# A minibinder against a LysR family transcriptional regulator

## The target and its site

The target is a LysR family transcriptional regulator from the Terrabacteria group, and the sequence used may be a single domain of it. Regulators of this family are bacterial proteins that control genes by binding DNA.

Target sequence: MTRGWPRRYAHVRRTVLAPGVPREGQVETTSETRSTGASRDDRREARASRKLSPRSKVWVEQEGKVVLSGWRVALLEAVEETGSLTRAAEKLGVPYRTAWYKLKEIESRLGVRLVASQSGGAAGGGSCLTPEGRRLVEGFHRVTAGLAEVVDQRFRAEFGDWLG

The binder is a 79-residue minibinder, and this starting design was the first "current lead", the design each step was built on and compared with.

Starting binder sequence: MILLLRIKVDDDYITVEFDLRDPDEDPQYPHKVKTDKGDEVEVIYDSEDNRVHVVYVATNKLYVIPLEDLEDSAVWVEE

Backbone model:
């Protein structure tokens, strides 16, 4: 029982061990309460839902592996803003080696370079996005633009009567 | 939710807790801890790839460990 993942945590372990997938079990648990007898205390549930703040994340997978996410795009943006992977890592609050490793994995999974070295001469060397890197950042923002508002609007339409 | 890990790296051990109570918060912020032998490390749980990063501060050496390789030492605490 003390070795690794006890059976009572198996479902939690898979949620943690399979990143990139929303915690769908929690969503299904929420949806299963609406049909089978969660009728009592509707005013209490409505009051609780007044403090609910829906959140959303978008990520892109290739063969079950994350290739783009808000965090990965933020890393690329930070490289463009600072001109340096080191300073980008500092801005995101992670060690340089972590930022470097995650960048290399993105590039490997996509088969394309996203960050290039710049020879700075008197200004010193640095890093910048490639055209492909800029395209991905801009494209991800266009893909995700307005989605948080849509989620919020649909959440309030679906659960707004819980607010009384 | 708190994920408690005891991580073996070479002949040393690292114990770290990750507080994942907010699923929207990225657990990639480093936890600065000392190993059993006293080395300072930054430890990150990367939920996107389900891996743990250990970075030795003095040497800048990186270890990347799949979480499934740590299953025997991992405890997931709910509530």
């Amino acid at each position: 029982m003390t070795r690794g993942w006890p059976r009572r945590y198996a479902h939690v372990r898979r949620t943690v061990l399979a990143p990139g997938v929303p915690r769908e079990g929690q969503v299904e648990t929420t949806s299963e309460t609406r049909s089978t007898g969660a009728s009592r205390d509707d005013r209490r549930e409505a009051r609780a839902s007044r403090k609910l703040s829906p959140r959303s994340k978008v990520w892109v997978e290739q063969e079950g592996k994350v290739v783009l996410s808000g965090w990965r795009v933020a890393l690329l943006e930070a490289v463009e803003e600072t001109g340096s992977l080191t300073r980008a890592a500092e801005k995101l609050g992670v060690p340089y080696r972590t930022a470097w490793y995650k960048l290399k994995e993105i590039e490997s999974r996509l088969g394309v370079r996203l960050v290039a070295s710049q020879s700075g001469g008197a200004a010193g060397g640095g890093s910048c996005l490639t055209p492909e890197g800029r395209r991905l950042v801009e494209g991800f923002h266009r893909v995700t633009a307005g989605l948080a508002e849509v989620v919020d609007q649909r959440f309030r339409a679906e659960f707004g009567d819980w607010l009384g | 939710m708190i994920l408690l890990l005891r991580i073996k790296v070479d002949d040393d051990y690292i114990t770290v807790e990750f507080d994942l109570r907010d699923p929207d918060e990225d657990p990639q912020y480093p936890h600065k801890v000392k190993t059993d032998k006293g080395d300072e490390v930054e430890v990150i749980y990367d939920s996107e790839d389900n891996r743990v990063h250990v970075v030795y501060v003095a040497t800048n050496k990186l270890y990347v460990i799949p979480l499934e390789d740590l299953e025997d030492s991992a405890v997931w605490v709910e509530e």

Structures and binding effects alike were computed by a model, not measured, so whether any of these designs really binds is unknown.

In the starting pose, the binder faced two kinds of surface. One was strongly basic, with the target's R72, K102 and R109 opposite the binder's acidic D46, E48 and D49. The other was less charged: the target's P95, T98 and Y101, along with the length of R97, lay against binder strands 3 to 6. A smaller contact joined the binder's L67 and W76 to the target's L17 and V16.

## S47I and N60Q

When S47I and N60Q were introduced into the current lead, binding to the target was predicted to be weakened. In the lead, S47, in a loop, had no steady target contact, while N60, on strand 6, made a hydrogen bond through its backbone to the target's R97 and packed against it. The model did not settle on a trustworthy pose for the variant, so its contacts cannot explain the loss. The lead stayed as it was.

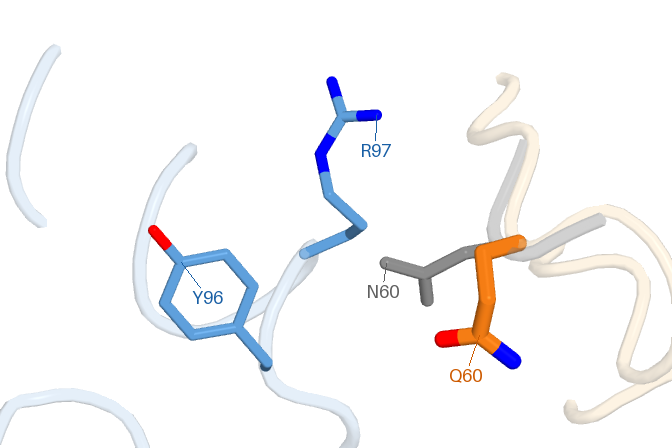
Close-up of N60Q laid onto the earlier design's pose, with the old side chain gray, the new one orange and the target's Y96 and R97 blue. In every panel, a dashed line is a polar contact in that particular model; the discussion ignores those that don't recur across predictions.

## D24F, S47H and L62S

With D24F, S47H and L62S, the binder was predicted to rank below the current lead. Loop residue D24 had formed a salt bridge with the target's R55, and L62, on strand 6, had packed against the target's R97 and Y101; S47 had touched nothing steadily. Again the modelled pose was too uncertain to compare. Two of the replacements removed a charge or greasy bulk that the lead had been using, which may have contributed, but the three cannot be separated. The lead was kept.

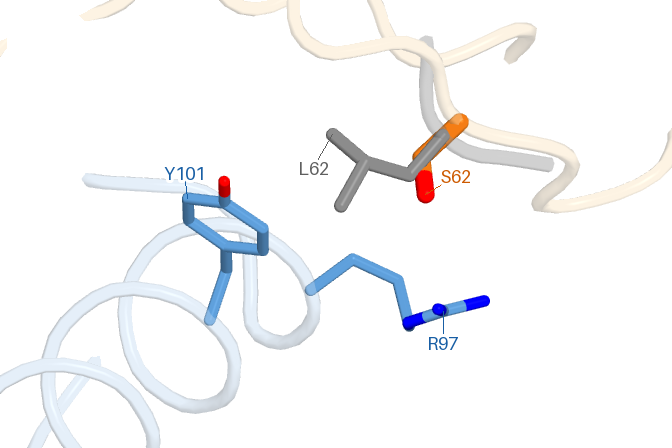
Close-up of L62S laid onto the earlier design's pose, with the target's R97 and Y101.

## E48W and H53F

Step three paired E48W with H53F, and the binder was predicted to underperform the current lead. E48, in a loop, had hydrogen-bonded to the target's S69 and formed salt bridges with its R72 and K102. H53, on strand 5, had hydrogen-bonded to the target's T98 and packed against T98 and Y101. No reliable pose emerged for the variant. A plausible reason is that tryptophan gave up a negative charge facing two basic residues, though H53F changed at the same time. The lead was unchanged.

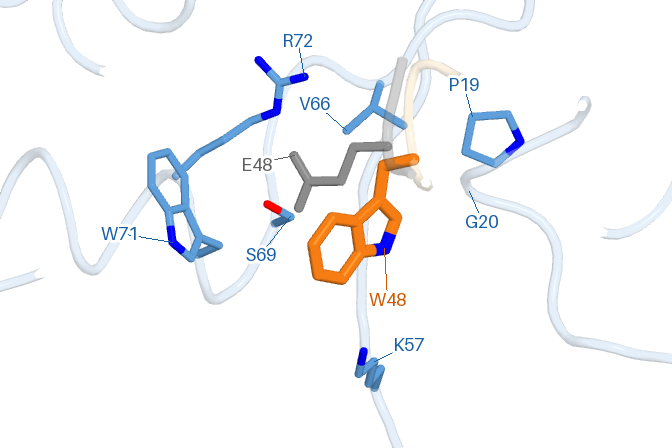
Close-up of E48W laid onto the earlier design's pose, with the target's K57, V66, S69, W71 and R72 among the residues drawn.

## P30T and W76Y

When P30T and W76Y were introduced into the current lead, binding to the target was predicted to improve by a large margin. On strand 3, P30 had packed against the target's G93 and P95; T30 instead hydrogen-bonded to the backbone of G93. On strand 7, W76 had packed against the target's V16, whereas Y76 had no steady contact. The pose shifted, bringing the binder's P27 onto the target's W71, Q28 onto V94 and V55 onto R97, while R51 lost its hydrogen bond to Y101. The new contacts may explain the gain, but the two replacements were not tested apart. This design became the current lead.

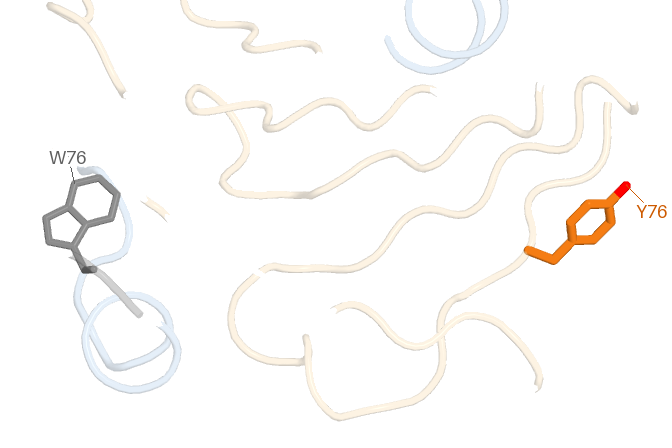
Close-up of W76Y, with the old binder laid onto the new pose and no target residue close enough to be drawn.

## T15I and H53Q

With T15I and H53Q, the binder was predicted to rank below the current lead. On strand 2, I15 kept T15's packing on the target's W5 and added P6. On strand 5, Q53 kept the hydrogen bond to the target's T98 but lost H53's packing on Y101. The missing aromatic ring offers a possible reason, though the binder's R51 now packed on Y101 and the pose had shifted. The lead was kept.

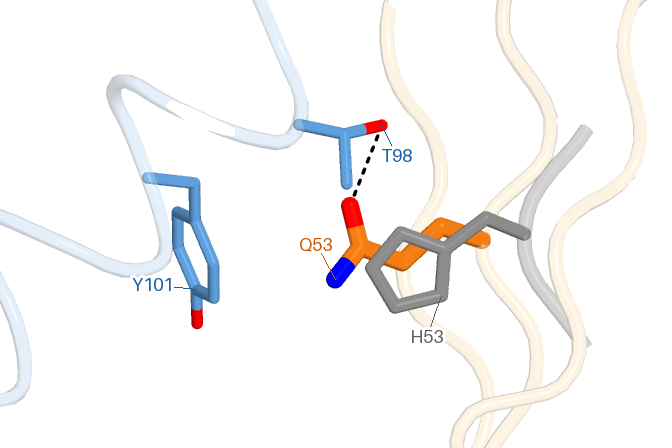
Close-up of H53Q, with the target's T98 and Y101.

## L3M and D46E

L3M and D46E were assessed together, and the binder was predicted to underperform the current lead. L3, on strand 1, had no steady target contact, and neither did M3. On strand 4, D46 had paired with the target's K102; the longer E46 paired with both R72 and K102 and hydrogen-bonded to S69. Those contacts look richer, so they do not explain the loss. The pose also differed from the lead's, and the lead was retained.

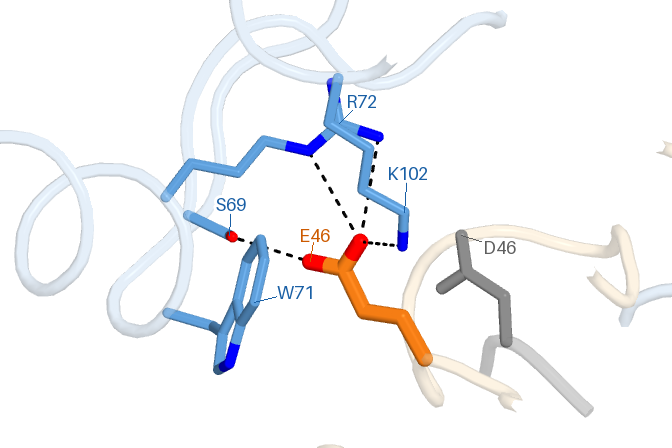
Close-up of D46E, with the target's S69, W71, R72 and K102.

## P23F, H53F and E79Q

When P23F, H53F and E79Q were introduced into the current lead, predicted binding was left essentially unchanged. In its loop, P23 had made a backbone hydrogen bond to the target's K57; F23 only grazed that residue. On strand 5, F53 lost H53's hydrogen bond to the target's T98 but still packed against T98 and Y101, and now K102. Position 79 had no steady contact either way. Kept aromatic packing may have offset the lost hydrogen bond. The lead was not replaced.

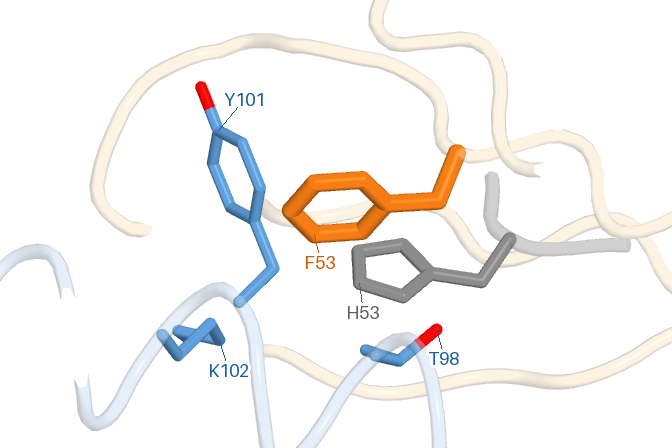
Close-up of H53F, with the target's T98, Y101 and K102.

## L3Y and D26W

With L3Y and D26W, the binder was predicted to rank alongside the current lead. On strand 1, Y3 packed against the target's W5, where L3 had no steady contact. In a loop, D26 had only brushed the target's W71, while W26 packed on W71 and K102. Two added aromatic contacts brought no predicted gain, and the pose was different, so the contacts leave the result unexplained. The lead stayed.

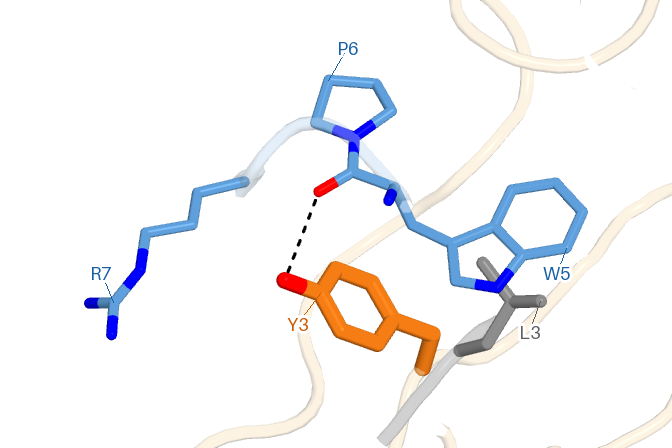
Close-up of L3Y, with the old binder laid onto the new pose and the target's W5, P6 and R7.

## D24E and E79R

D24E and E79R were assessed together, and the binder was predicted to perform like the current lead. In the lead's pose, D24 packed on the target's K57; E24 made only slight contact with it. Position 79, in a loop, stayed clear of the target despite the reversed charge. The acidic character at position 24 was preserved, which fits the small effect. The lead was unchanged.

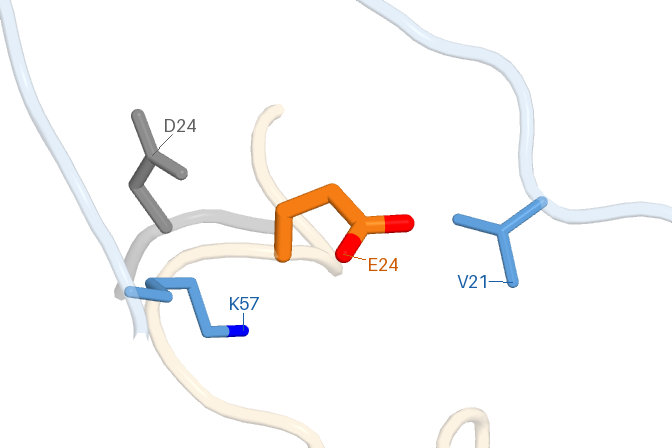
Close-up of D24E in the pairing with E79R, with the old binder laid onto the new pose and the target's V21 and K57.

## D24E, L62M and E79Q

When D24E, L62M and E79Q were introduced into the current lead, predicted binding was again essentially unchanged. This time E24 made a backbone hydrogen bond to the target's K57. On strand 6, M62 kept L62's packing on the target's R97 and Y101, as might be expected of another greasy side chain, and position 79 remained without steady contact. A shift in the pose also brought the binder's L4 onto the target's V12. The lead was kept.

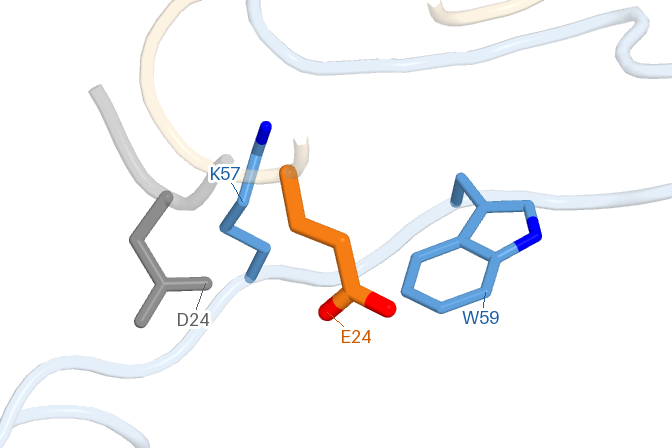
Close-up of D24E alongside L62M and E79Q, with the old binder laid onto the new pose and the target's K57 and W59.

## D26N and S47D

With D26N and S47D, the binder was predicted to rank below the current lead. N26 lost D26's slight contact with the target's W71. D47 gained a salt bridge with the target's R23, where S47 had only grazed P22. Meanwhile the binder's P27 came away from W71. That lost packing may have outweighed the new charge pair, but neither replacement can be blamed alone. The lead stayed in place.

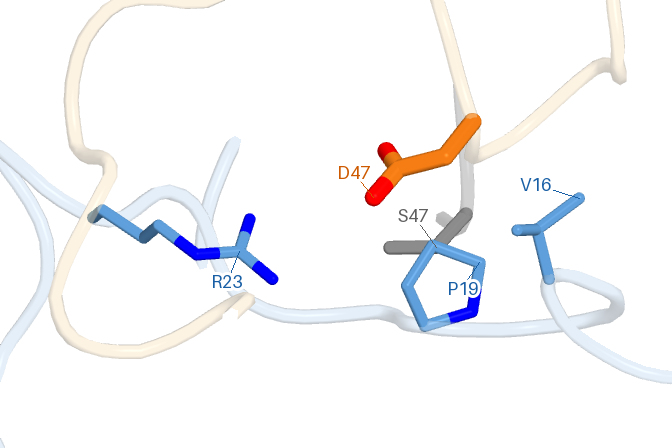
Close-up of S47D, with the target's V16, P19 and R23.

## E17P and P27S

E17P and P27S were assessed together, and the binder was predicted to underperform the current lead. On strand 2, E17 had only brushed the target's Y9, and P17 had no steady contact. In its loop, P27 had packed on the target's W71; the small, polar S27 did not. Losing that packing is a reasonable explanation, with the caveat that E17P came along. The lead was kept.

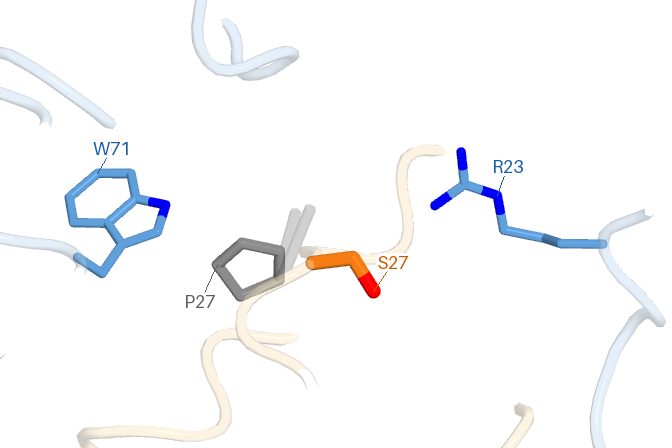
Close-up of P27S, with the target's R23 and W71.

## I44V and A74R

When I44V and A74R were introduced into the current lead, binding to the target was predicted to improve. On strand 4, V44 packed on the target's P95, as I44 had, and also on T98. On strand 7, R74 made slight contact with the target's V12, where A74 had none. The pose shifted, and the binder's D24 gained a backbone hydrogen bond to K57. The closer fit around T98 may have helped, but credit cannot be divided. This variant became the current lead.

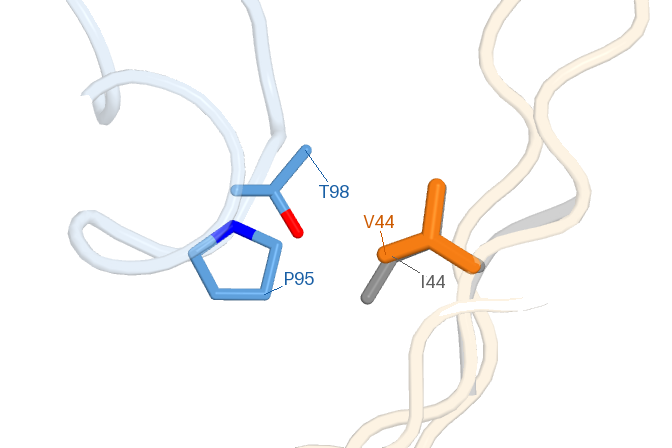
Close-up of I44V, with the target's P95 and T98.

## L4E and Q28N

With L4E and Q28N, the binder was predicted to rank alongside the current lead. On strand 1, E4 grazed the target's W5. On strand 3, N28 still packed on the target's W71 and V94 but exchanged Q28's packing on K102 for a hydrogen bond. Elsewhere, D49 lost its salt bridge with K102. The mixture of kept, gained and lost contacts fits a small net effect. The lead was unchanged.

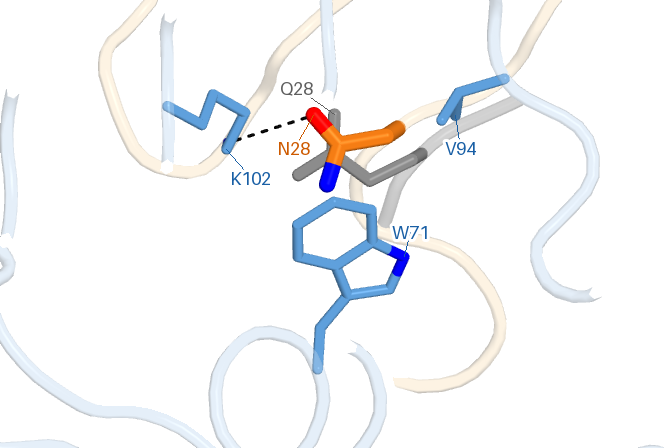
Close-up of Q28N, with the target's W71, V94 and K102.

## E25P, Q28L and D49E

E25P, Q28L and D49E were assessed together, and the binder was predicted to outperform the current lead. P25, in a loop, packed on the target's E24, which E25 had not touched steadily. L28 kept Q28's packing on the target's W71, V94 and K102. E49 kept D49's salt bridges with R72 and R109 but lost the one with K102, and still sat near the like-charged E105. The binder's L4 also reached W5 and V12. Greasier contacts may have helped, but the three replacements were not separated. This design became the current lead.

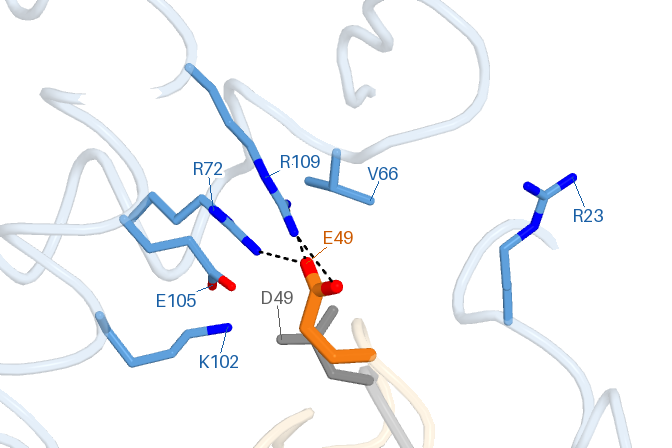
Close-up of D49E, with the target's R23, V66, R72, K102, E105 and R109.

## D24E and N50D

When D24E and N50D were introduced into the current lead, predicted binding was left essentially unchanged. D24 had no steady contact in this pose, while E24 packed on the target's R55. On strand 5, N50 had packed on the target's V21, and D50 packed on P6 instead. The binder's L4 lost W5, Y9 and V12, which may have offset the new contacts. The lead was kept.

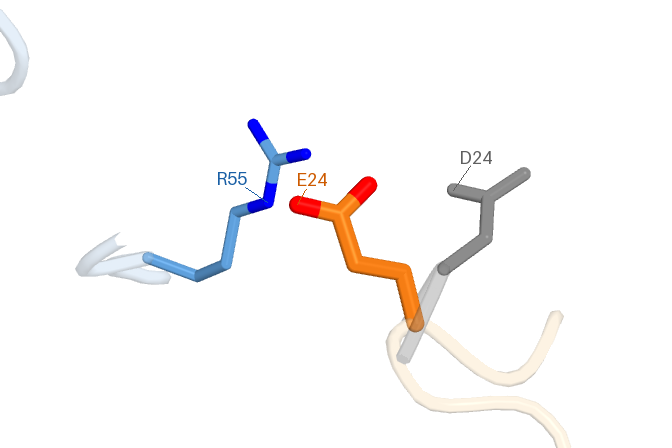
Close-up of D24E in the pairing with N50D, with the target's R55.

## D24E and V75L

With D24E and V75L, the binder was predicted to rank alongside the current lead. E24 barely touched the target's R55. On strand 7, L75 kept V75's packing on the target's L17 and added V21, but the backbone hydrogen bond to T15 was gone. That exchange fits the small net effect. The lead was not replaced.

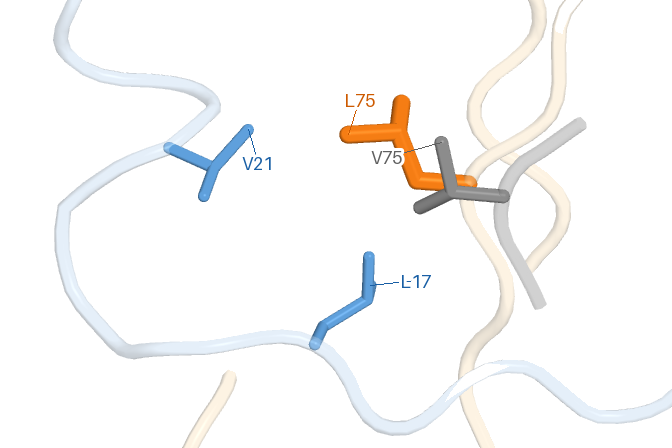
Close-up of V75L, with the target's L17 and V21.

## The final design

The best design was therefore the one carrying P30T, W76Y, I44V, A74R, E25P, Q28L and D49E, predicted to bind far better than the starting design.

Final binder sequence: MILLLRIKVDDDYITVEFDLRDPDPDPLYTHKVKTDKGDEVEVVYDSEENRVHVVYVATNKLYVIPLEDLEDSRVYVEE

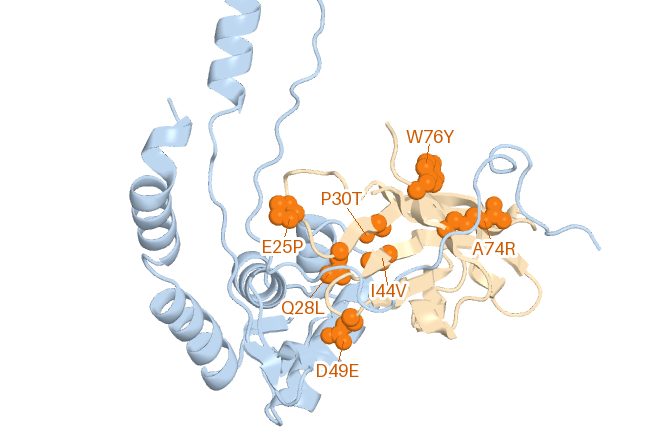
The whole final complex, with the target pale blue, the binder pale orange and the side chains that differ from the start shown as orange spheres.

## What this target wants from a binder

The predictions favor acidic side chains at binder positions 46, 48 and 49, facing the target's basic R72, K102 and R109. Length matters less clearly: D49E came with a gain, D46E with a loss, each alongside other changes. Replacing E48 with tryptophan is best avoided, though that test also included H53F.

Beside that patch, the predictions favor compact greasy side chains at 44 and 62, against the target's P95, T98, R97 and Y101. Methionine was tolerated at 62, while serine appeared in a losing combination. Position 53 seems to suit an aromatic ring: H53 served throughout, and F53 held level in one combination but not in the one with E48W. Glutamine there accompanied a loss.

Around the target's W71 and V94, proline at 27 and leucine at 28 are favored, and T30 adds a hydrogen bond to G93. Position 47 is best left as serine, since isoleucine, histidine and aspartate all came with losses, though never alone. Position 24 readily accepts glutamate in place of aspartate. Finally, extra contacts alone are a poor guide: L3Y with D26W added aromatic packing without any predicted benefit.